User: What surface does this minibinder cover on its target, insulin-like growth factor-binding protein 7 from Percomorphaceae?

Target, possibly a single domain: LNSVCLPPAPVIVTPPGQVYNVSGSQVYLSCEAVGVPTPVLTWRKVLGGKRKAALLPGDRDNLAIQTRGGPEKHQVTGWVLISPLTEEEDGSYECHAFNSKGEASAIGEIHLVESIDEIKTGLKEDEL

Starting binder: GLSPEEEEELRRFLRQMAIFFRIAERFERSGQLEKFLPDGYTLEEEFEMQFELFLRRLRRRRQ

Predicted starting complex, target first:
Amino acid sequence: LNSVCLPPAPVIVTPPGQVYNVSGSQVYLSCEAVGVPTPVLTWRKVLGGKRKAALLPGDRDNLAIQTRGGPEKHQVTGWVLISPLTEEEDGSYECHAFNSKGEASAIGEIHLVESIDEIKTGLKEDEL
Amino acid sequence: GLSPEEEEELRRFLRQMAIFFRIAERFERSGQLEKFLPDGYTLEEEFEMQFELFLRRLRRRRQ
């Protein structure tokens, strides 16, 4: 769809959603935003208890950030890559897109579960 | 050379890339790497591209 309207203020067109996996596994979140000019995309982990959010990637050896996109596309995609998944990565993650015209954000979630079968049985039917 | 601020930026970039490569190898072993390298890039090509972009950013600040 080359006639897609490209807004000046950022819009998140693919939010990160929810992912589930077991300890020791590999997971990722993705987020895609559009805007003119091309937004800068950053990730934060939402911290319960005290701090609101910590900018990623931080200092963890099991977490990396990857970003892809270009100015001519007016689109950026970002990923949070985690391997291995541990209890420390369980929680909520904010994708934030920013340019001179505004900003947008979306929340994704990583859920550590005891078995992969738990992932399919209840969550998609309960999605609003 | 580099200013102390530029040296810290380089150090941070290299550390983050090293972590990314270690994680990417784990995704490669599970057959998931191509999701993060669209366009068929190898890990080496991804590093070269990211490093060149980093260097271009530093050059603009030095001017």

Model: It covers a face of strands bearing the target's Tyr28, Ala64, Gln66, Arg68, Trp79 and Leu81, along with neighboring loops, including Pro57 to Asn62. The binder has 63 residues and three helices. All structures and binding effects here are computed, not measured.

User: What does F20L do?

Model: The binder's Phe20, in helix 1, rests against the target's Ala64, Gln66 and Leu81. The variant comes out level in the prediction, so the starting design remains the running best. Leucine reaches only Ala64, suggesting that the ring's other contacts are dispensable here.

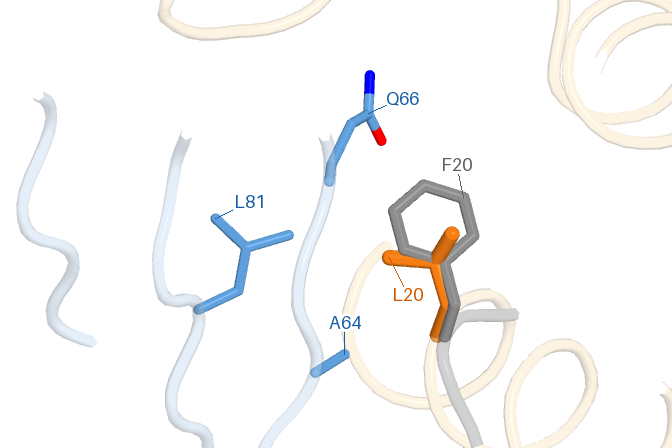
F20L beside target Ala64, Gln66 and Leu81, with the old side chain gray, the new one orange and target residues blue. The close-ups each come from a single predicted structure, whose polar contacts are dashed; the description keeps to bonds found in a majority of the models.

User: And R22I/Q32S?

Model: Arg22 in helix 1 hydrogen-bonds to the backbone of target Asp61, while Gln32 in helix 2 grazes target Gln26. The pair is predicted to impair binding severely. No reliable pose emerges; losing the arginine's bond may contribute, but neither mutation is isolated.

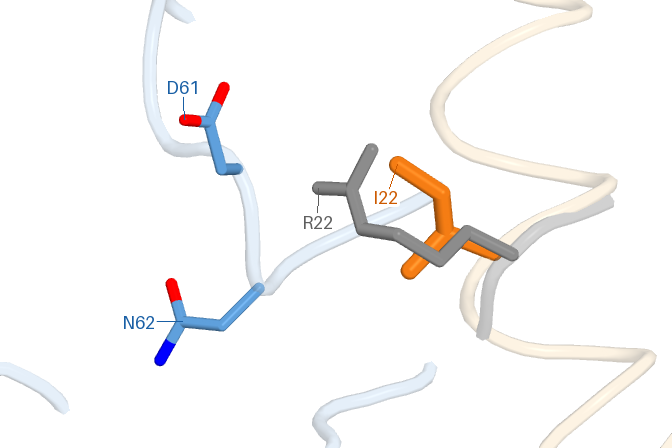
R22I, overlaid on the earlier pose, near target Asp61 and Asn62.

User: What about F36Y/Y41H/E46M?

Model: Phe36 in helix 2 lies against target Tyr28, Trp79 and Leu81, and the binder's loop residue Tyr41 brushes target Arg68. Glu46 in helix 3 forms a salt bridge with that arginine and a hydrogen bond with target Gln66. This variant underperforms in silico. Its placement is uncertain, though methionine's inability to replace those polar links is a possible cause.

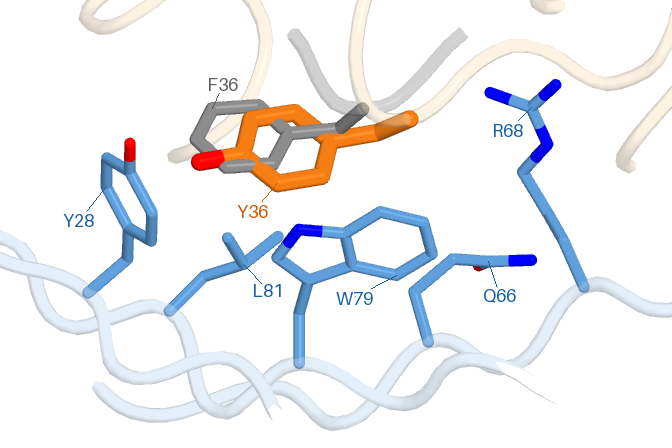
F36Y among target Tyr28, Trp79 and Leu81.

User: How does I23L/R26L fare?

Model: In helix 1, Ile23 nestles against target Asn62, Leu63, Ala64 and Leu81, and Arg26 hydrogen-bonds to target Gln26 and Ser83. The change is expected to reduce affinity. Without a dependable pose, altered branching at 23 and the lost polar side chain at 26 both remain suspects.

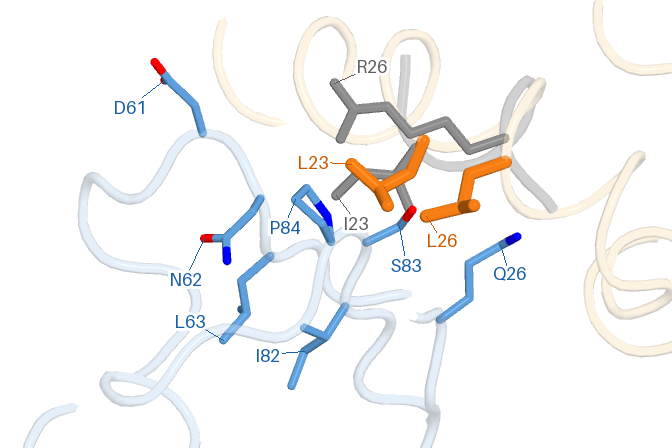
I23L/R26L, overlaid on the earlier pose, near target Gln26, Asn62, Leu63 and Ser83.

User: What happens with F20Y?

Model: This adds a hydroxyl to the ring touching target Ala64, Gln66 and Leu81. Predicted binding is essentially unchanged, and the mutation is not kept. Tyrosine preserves those contacts and hydrogen-bonds to Gln66, perhaps only repaying the cost of taking its hydroxyl out of water.

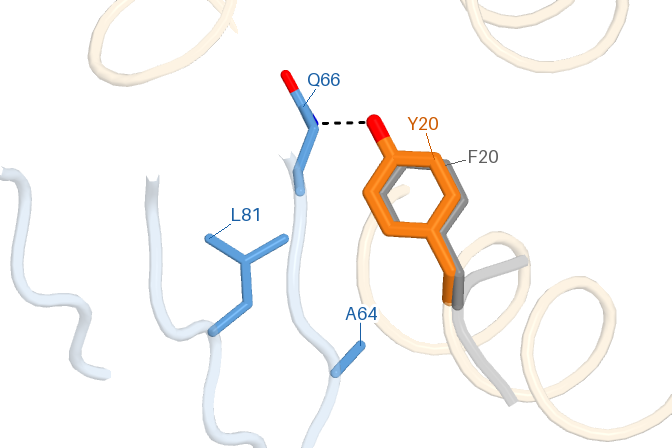
F20Y beside target Ala64, Gln66 and Leu81.

User: And I19T/Y41F?

Model: Ile19 in helix 1 leans on target Asp61, and binder Tyr41 skims target Arg68. The variant ties in silico with the running best, which stays. Threonine still meets Asp61, while phenylalanine has no lasting target contact, so neither isoleucine's extra bulk nor tyrosine's hydroxyl seems essential.

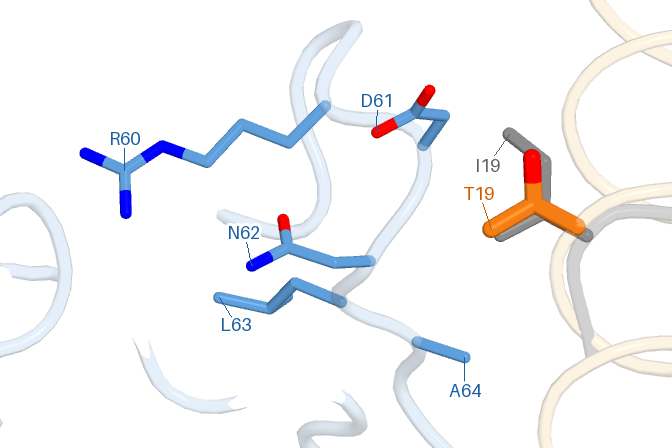
I19T beside the target stretch from Arg60 to Ala64.

User: What does F20L/F27L/E46P do?

Model: Phe27 in helix 1 sits against target Gln26, Tyr28 and Leu81. Binder Phe20 covers the patch around target Ala64, and binder Glu46 pairs with target Gln66 and Arg68. The combination comes out behind in the prediction, with no trustworthy pose. Since F20L alone is neutral, the likelier causes are the lost ring at 27 or proline, which removes the salt bridge and may distort helix 3.

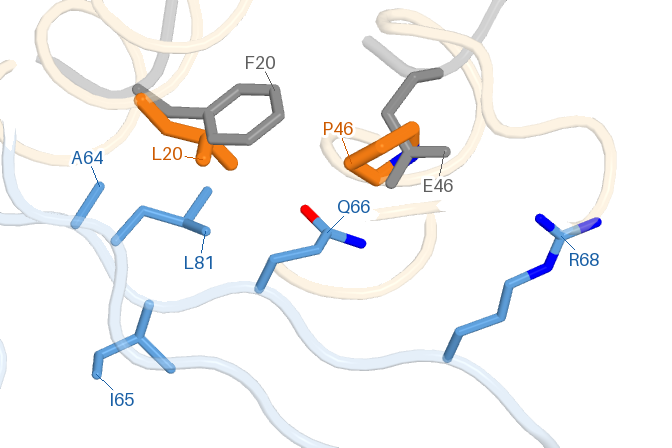
F20L/E46P near target Ala64, Gln66, Arg68 and Leu81.

User: How about I23T/F27Y/K35A?

Model: Binder Ile23 and Phe27 share target Leu81, and Lys35 in helix 2 lies along target Tyr28. These mutations are predicted to diminish binding sharply. The complex is left unresolved, but adding two hydroxyls to a largely nonpolar contact could be costly.

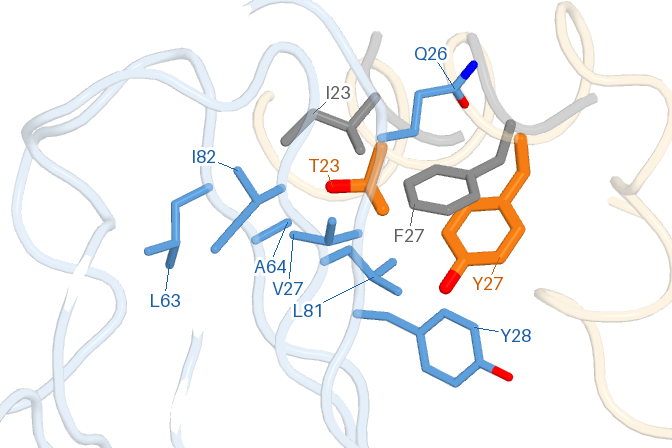
I23T/F27Y, overlaid on the earlier pose, near target Tyr28, Leu63 and Leu81.

User: And R12S/K35E?

Model: Arg12 in helix 1 has no persistent target contact, while binder Lys35 touches target Tyr28. The variant outperforms in silico and becomes the running best. Glu35 stays against Tyr28 and adds a hydrogen bond, as suits a carboxylate beside a tyrosine hydroxyl. That may explain the gain, although Ser12, still without a steady contact, could help indirectly.

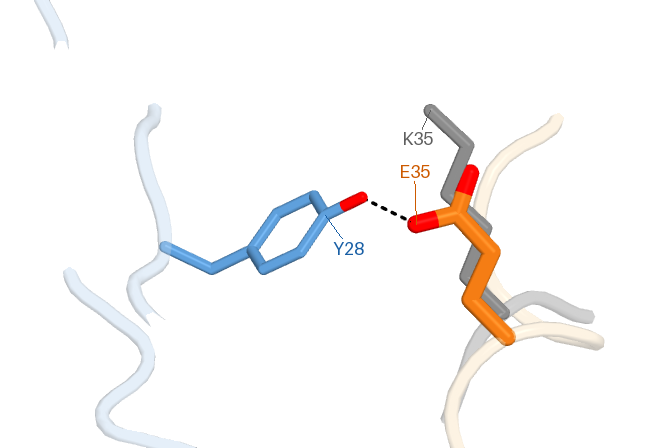
K35E beside target Tyr28.

User: What comes of F20W/F36I/E46Y?

Model: Binder Phe20 meets target Ala64, Gln66 and Leu81; binder Phe36 meets target Tyr28, Trp79 and Leu81; and binder Glu46 bonds to target Gln66 and Arg68. Together the mutations are expected to enhance affinity greatly, and all are carried forward.

Trp20 covers target Ala64 and hydrogen-bonds to Gln66. The smaller Ile36 retains target Tyr28 and Leu81, and its backbone also bonds to Gln66. Tyr46 lies against target Gln66 and Arg68 and bonds to the backbone of Thr67. In the binder's loop, Pro38 shifts from target Arg68 to Trp79, and Asp39 takes up a salt bridge with that arginine. A better fit around Gln66 probably helps, but no single mutation can be credited.

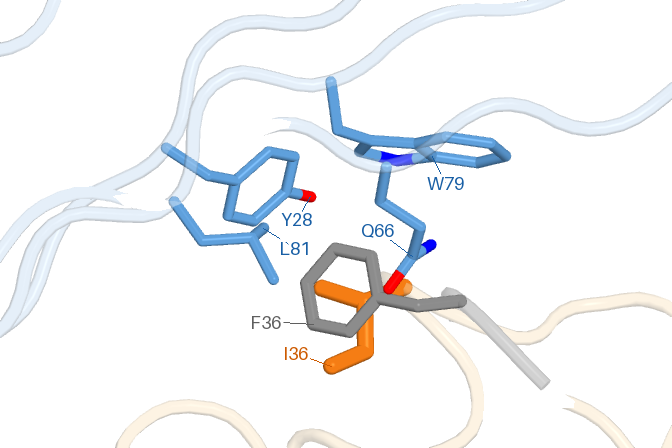
F36I among target Tyr28, Gln66, Trp79 and Leu81.

User: What about I19Y/F27S?

Model: Binder Ile19 touches target Asp61, and binder Phe27 now spans target Gln26, Val27, Tyr28 and Leu81. The pair comes out far behind in the prediction. It has no convincing pose; serine probably leaves the ring's space empty, and tyrosine may crowd the target loop.

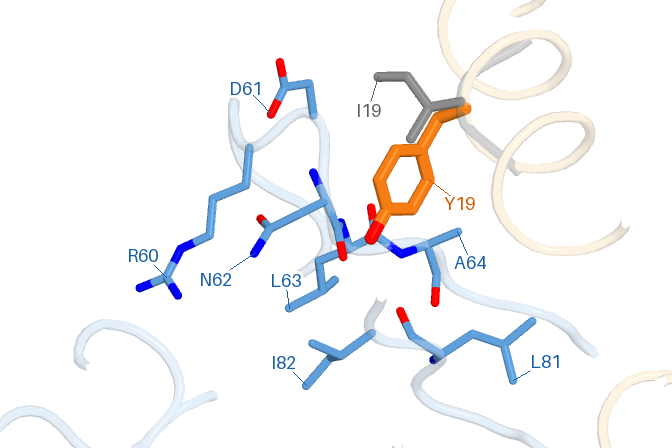
I19Y, overlaid on the earlier pose, near target Asp61, Asn62 and Leu63.

User: And I23Y/F27L?

Model: Binder Ile23 contacts target Asn62, Leu63, Leu81 and Ser83, one helical turn from where Phe27 meets target Tyr28. This variant underperforms badly in silico. It cannot be placed reliably, perhaps because tyrosine overfills one spot while leucine underfills the next.

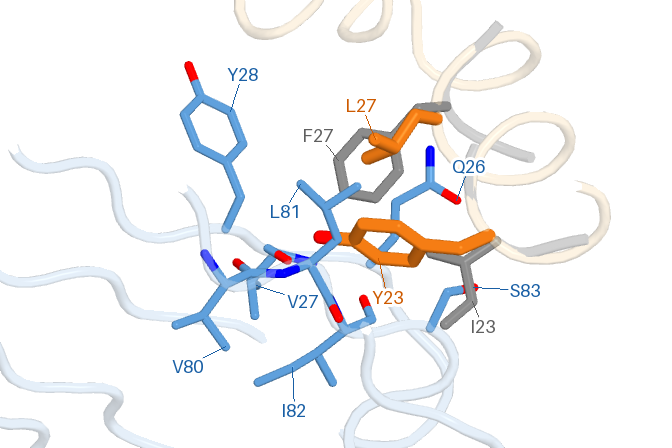
I23Y/F27L, overlaid on the earlier pose, near target Tyr28, Leu81 and Ser83.

User: What does D39P do?

Model: Asp39 in the binder's loop holds the salt bridge to target Arg68. The mutation is predicted to improve binding and joins the running best. Proline makes no stable target contact itself, but binder Arg15, Ile23 and Pro38 regain contacts with target Asp59, Ala64 and Arg68, respectively. Pro38 leaves target Trp79, and binder Arg26 and Glu35 lose hydrogen bonds to target Ser83 and Tyr28. These trades don't clearly explain the gain; proline may stiffen the loop in a useful shape.

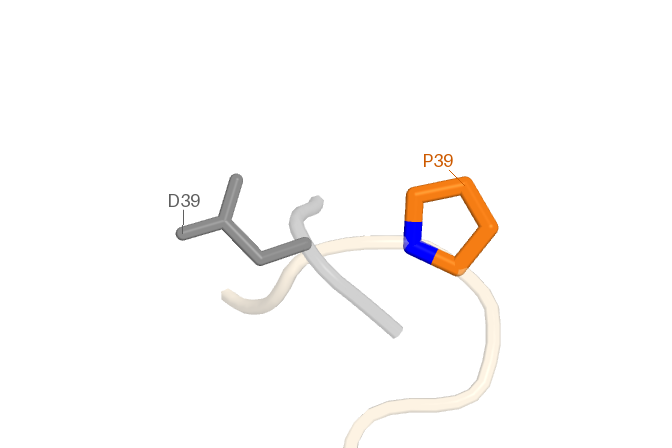
D39P, with the old binder overlaid on the new pose.

User: How does L37I/Y46A/Q50E fare?

Model: The binder's loop residue Leu37 lightly touches target Gln66 and Arg68. In helix 3, Tyr46 covers that glutamine, and both Tyr46 and Gln50 bond to the backbone of target Thr67. The variant is expected to reduce affinity substantially. Ile37 behaves much like leucine, Ala46 only grazes Arg68, and Glu50 forms a salt bridge with it. Binder Arg15 and Pro38 also lose contacts. The new charge pair apparently cannot make up for the missing ring and backbone bonds.

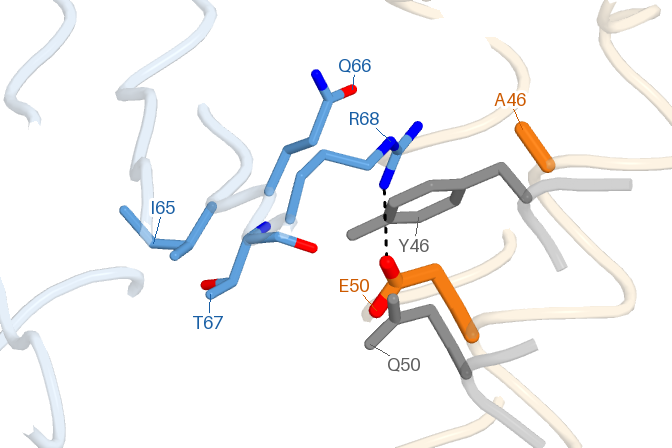
Y46A/Q50E beside target Gln66, Thr67 and Arg68.

User: And R22L/F27E?

Model: Binder Arg22 now only brushes target Asp61, while binder Phe27 covers target Gln26 to Tyr28 and Leu81. The pair is predicted to impair binding heavily. No clear pose results; burying a charge in the ring's place is a plausible cause.

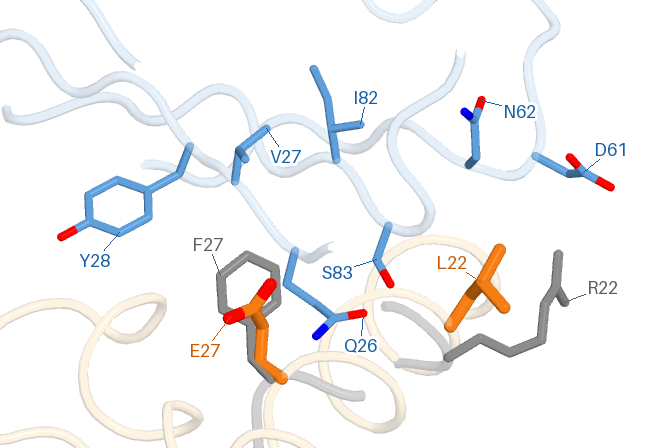
R22L/F27E, overlaid on the earlier pose, near target Gln26, Tyr28 and Asp61.

User: What about F27S alone?

Model: Only the ring against target Gln26, Val27, Tyr28 and Leu81 is replaced. The variant comes out far behind in the prediction and lacks a settled pose. This isolates binder position 27, where a small polar side chain seemingly cannot supply the broad packing needed.

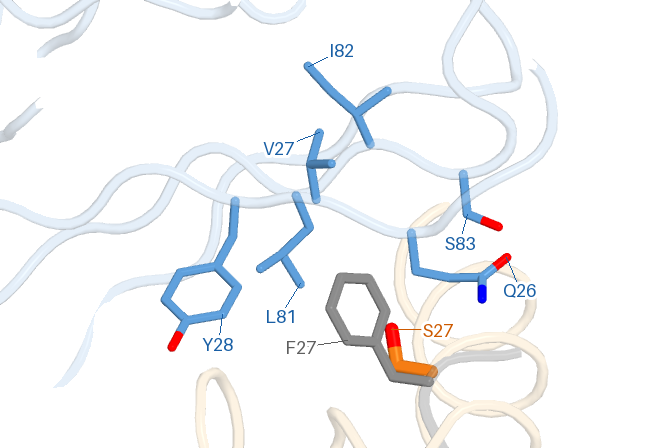
F27S, overlaid on the earlier pose, near target Gln26, Val27, Tyr28 and Leu81.

User: What happens with Q32M?

Model: Gln32 in helix 2 now hydrogen-bonds to target Gln26. Expected affinity stays about the same, so glutamine is retained. Methionine rests on target Gln26 and Tyr28, and binder Glu35 recovers its bond to Tyr28, while binder Arg26 loses its packing against Gln26. The gains and losses may simply cancel.

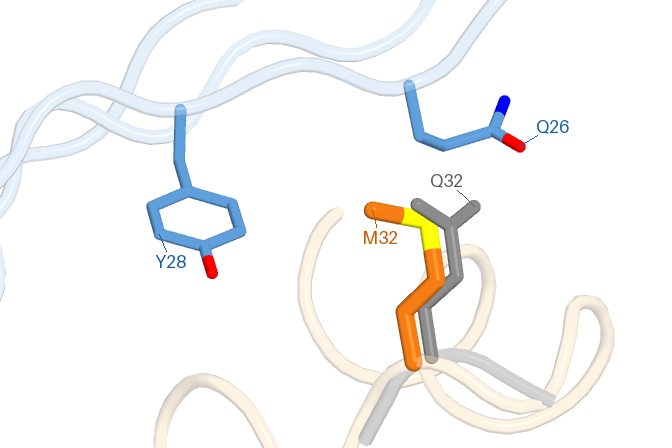
Q32M beside target Gln26 and Tyr28.

User: And F27Y/L37F/Y46G?

Model: Binder Phe27 occupies the patch around target Tyr28, binder Leu37 skims target Gln66 and Arg68, and binder Tyr46 engages target Gln66 and Thr67. The combination is predicted to diminish binding greatly. Tyr27 touches target Gln26 and Leu81 and bonds to the backbones of Val27 and Ile82, while Phe37 reaches target Gln66 and Trp79. However, Gly46 hardly meets Gln66, binder Trp20 trades its bond there for packing, and binder Ile23 loses target Leu81. Glycine may cost both contact and helix stability, though its effect is not isolated.

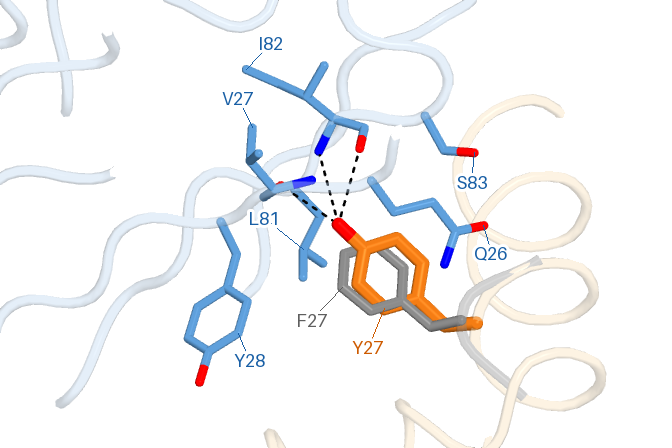
F27Y among target Gln26, Val27, Leu81 and Ile82.

User: Which design is best overall?

Model: The one carrying R12S/F20W/K35E/F36I/D39P/E46Y, which comes out far ahead of the start in the prediction and has a confidently modelled interface.

Its sequence: GLSPEEEEELRSFLRQMAIWFRIAERFERSGQLEEILPPGYTLEEYFEMQFELFLRRLRRRRQ

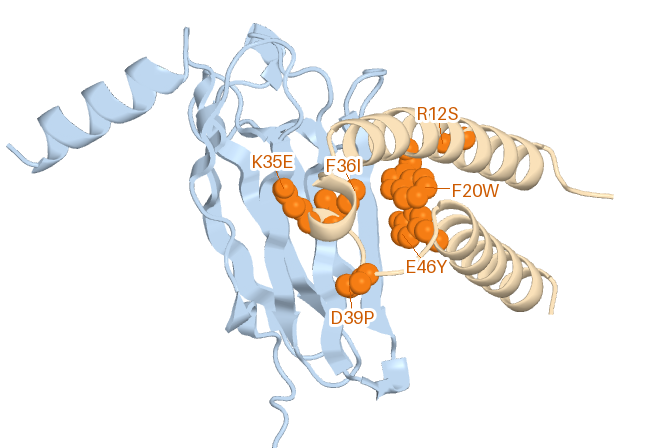
The final complex, with the target pale blue, the binder pale orange and side chains that differ from the start as orange spheres.

User: What does this target want from a binder?

Model: The predictions favor a nonpolar center, with binder Phe27, Ile23 and Ile36 gathered around target Leu81. The case for Phe27 is the most direct, since the others change only in combinations. Beside this center, they favor aromatics that can also hydrogen-bond: binder Trp20 to target Gln66, and binder Tyr46, alongside Gln50, to the backbone of target Thr67. Proline suits binder loop position 39, and Glu35, introduced with Ser12, fits beside target Tyr28.

Binder positions 19, 32 and 41 tolerate some substitutions. The predictions argue against a small polar residue at 27, and against combinations that replace Ile23 or Arg22 or strip the ring from 46. An added hydrogen bond or salt bridge does not guarantee better predicted binding, especially when packing is lost with it.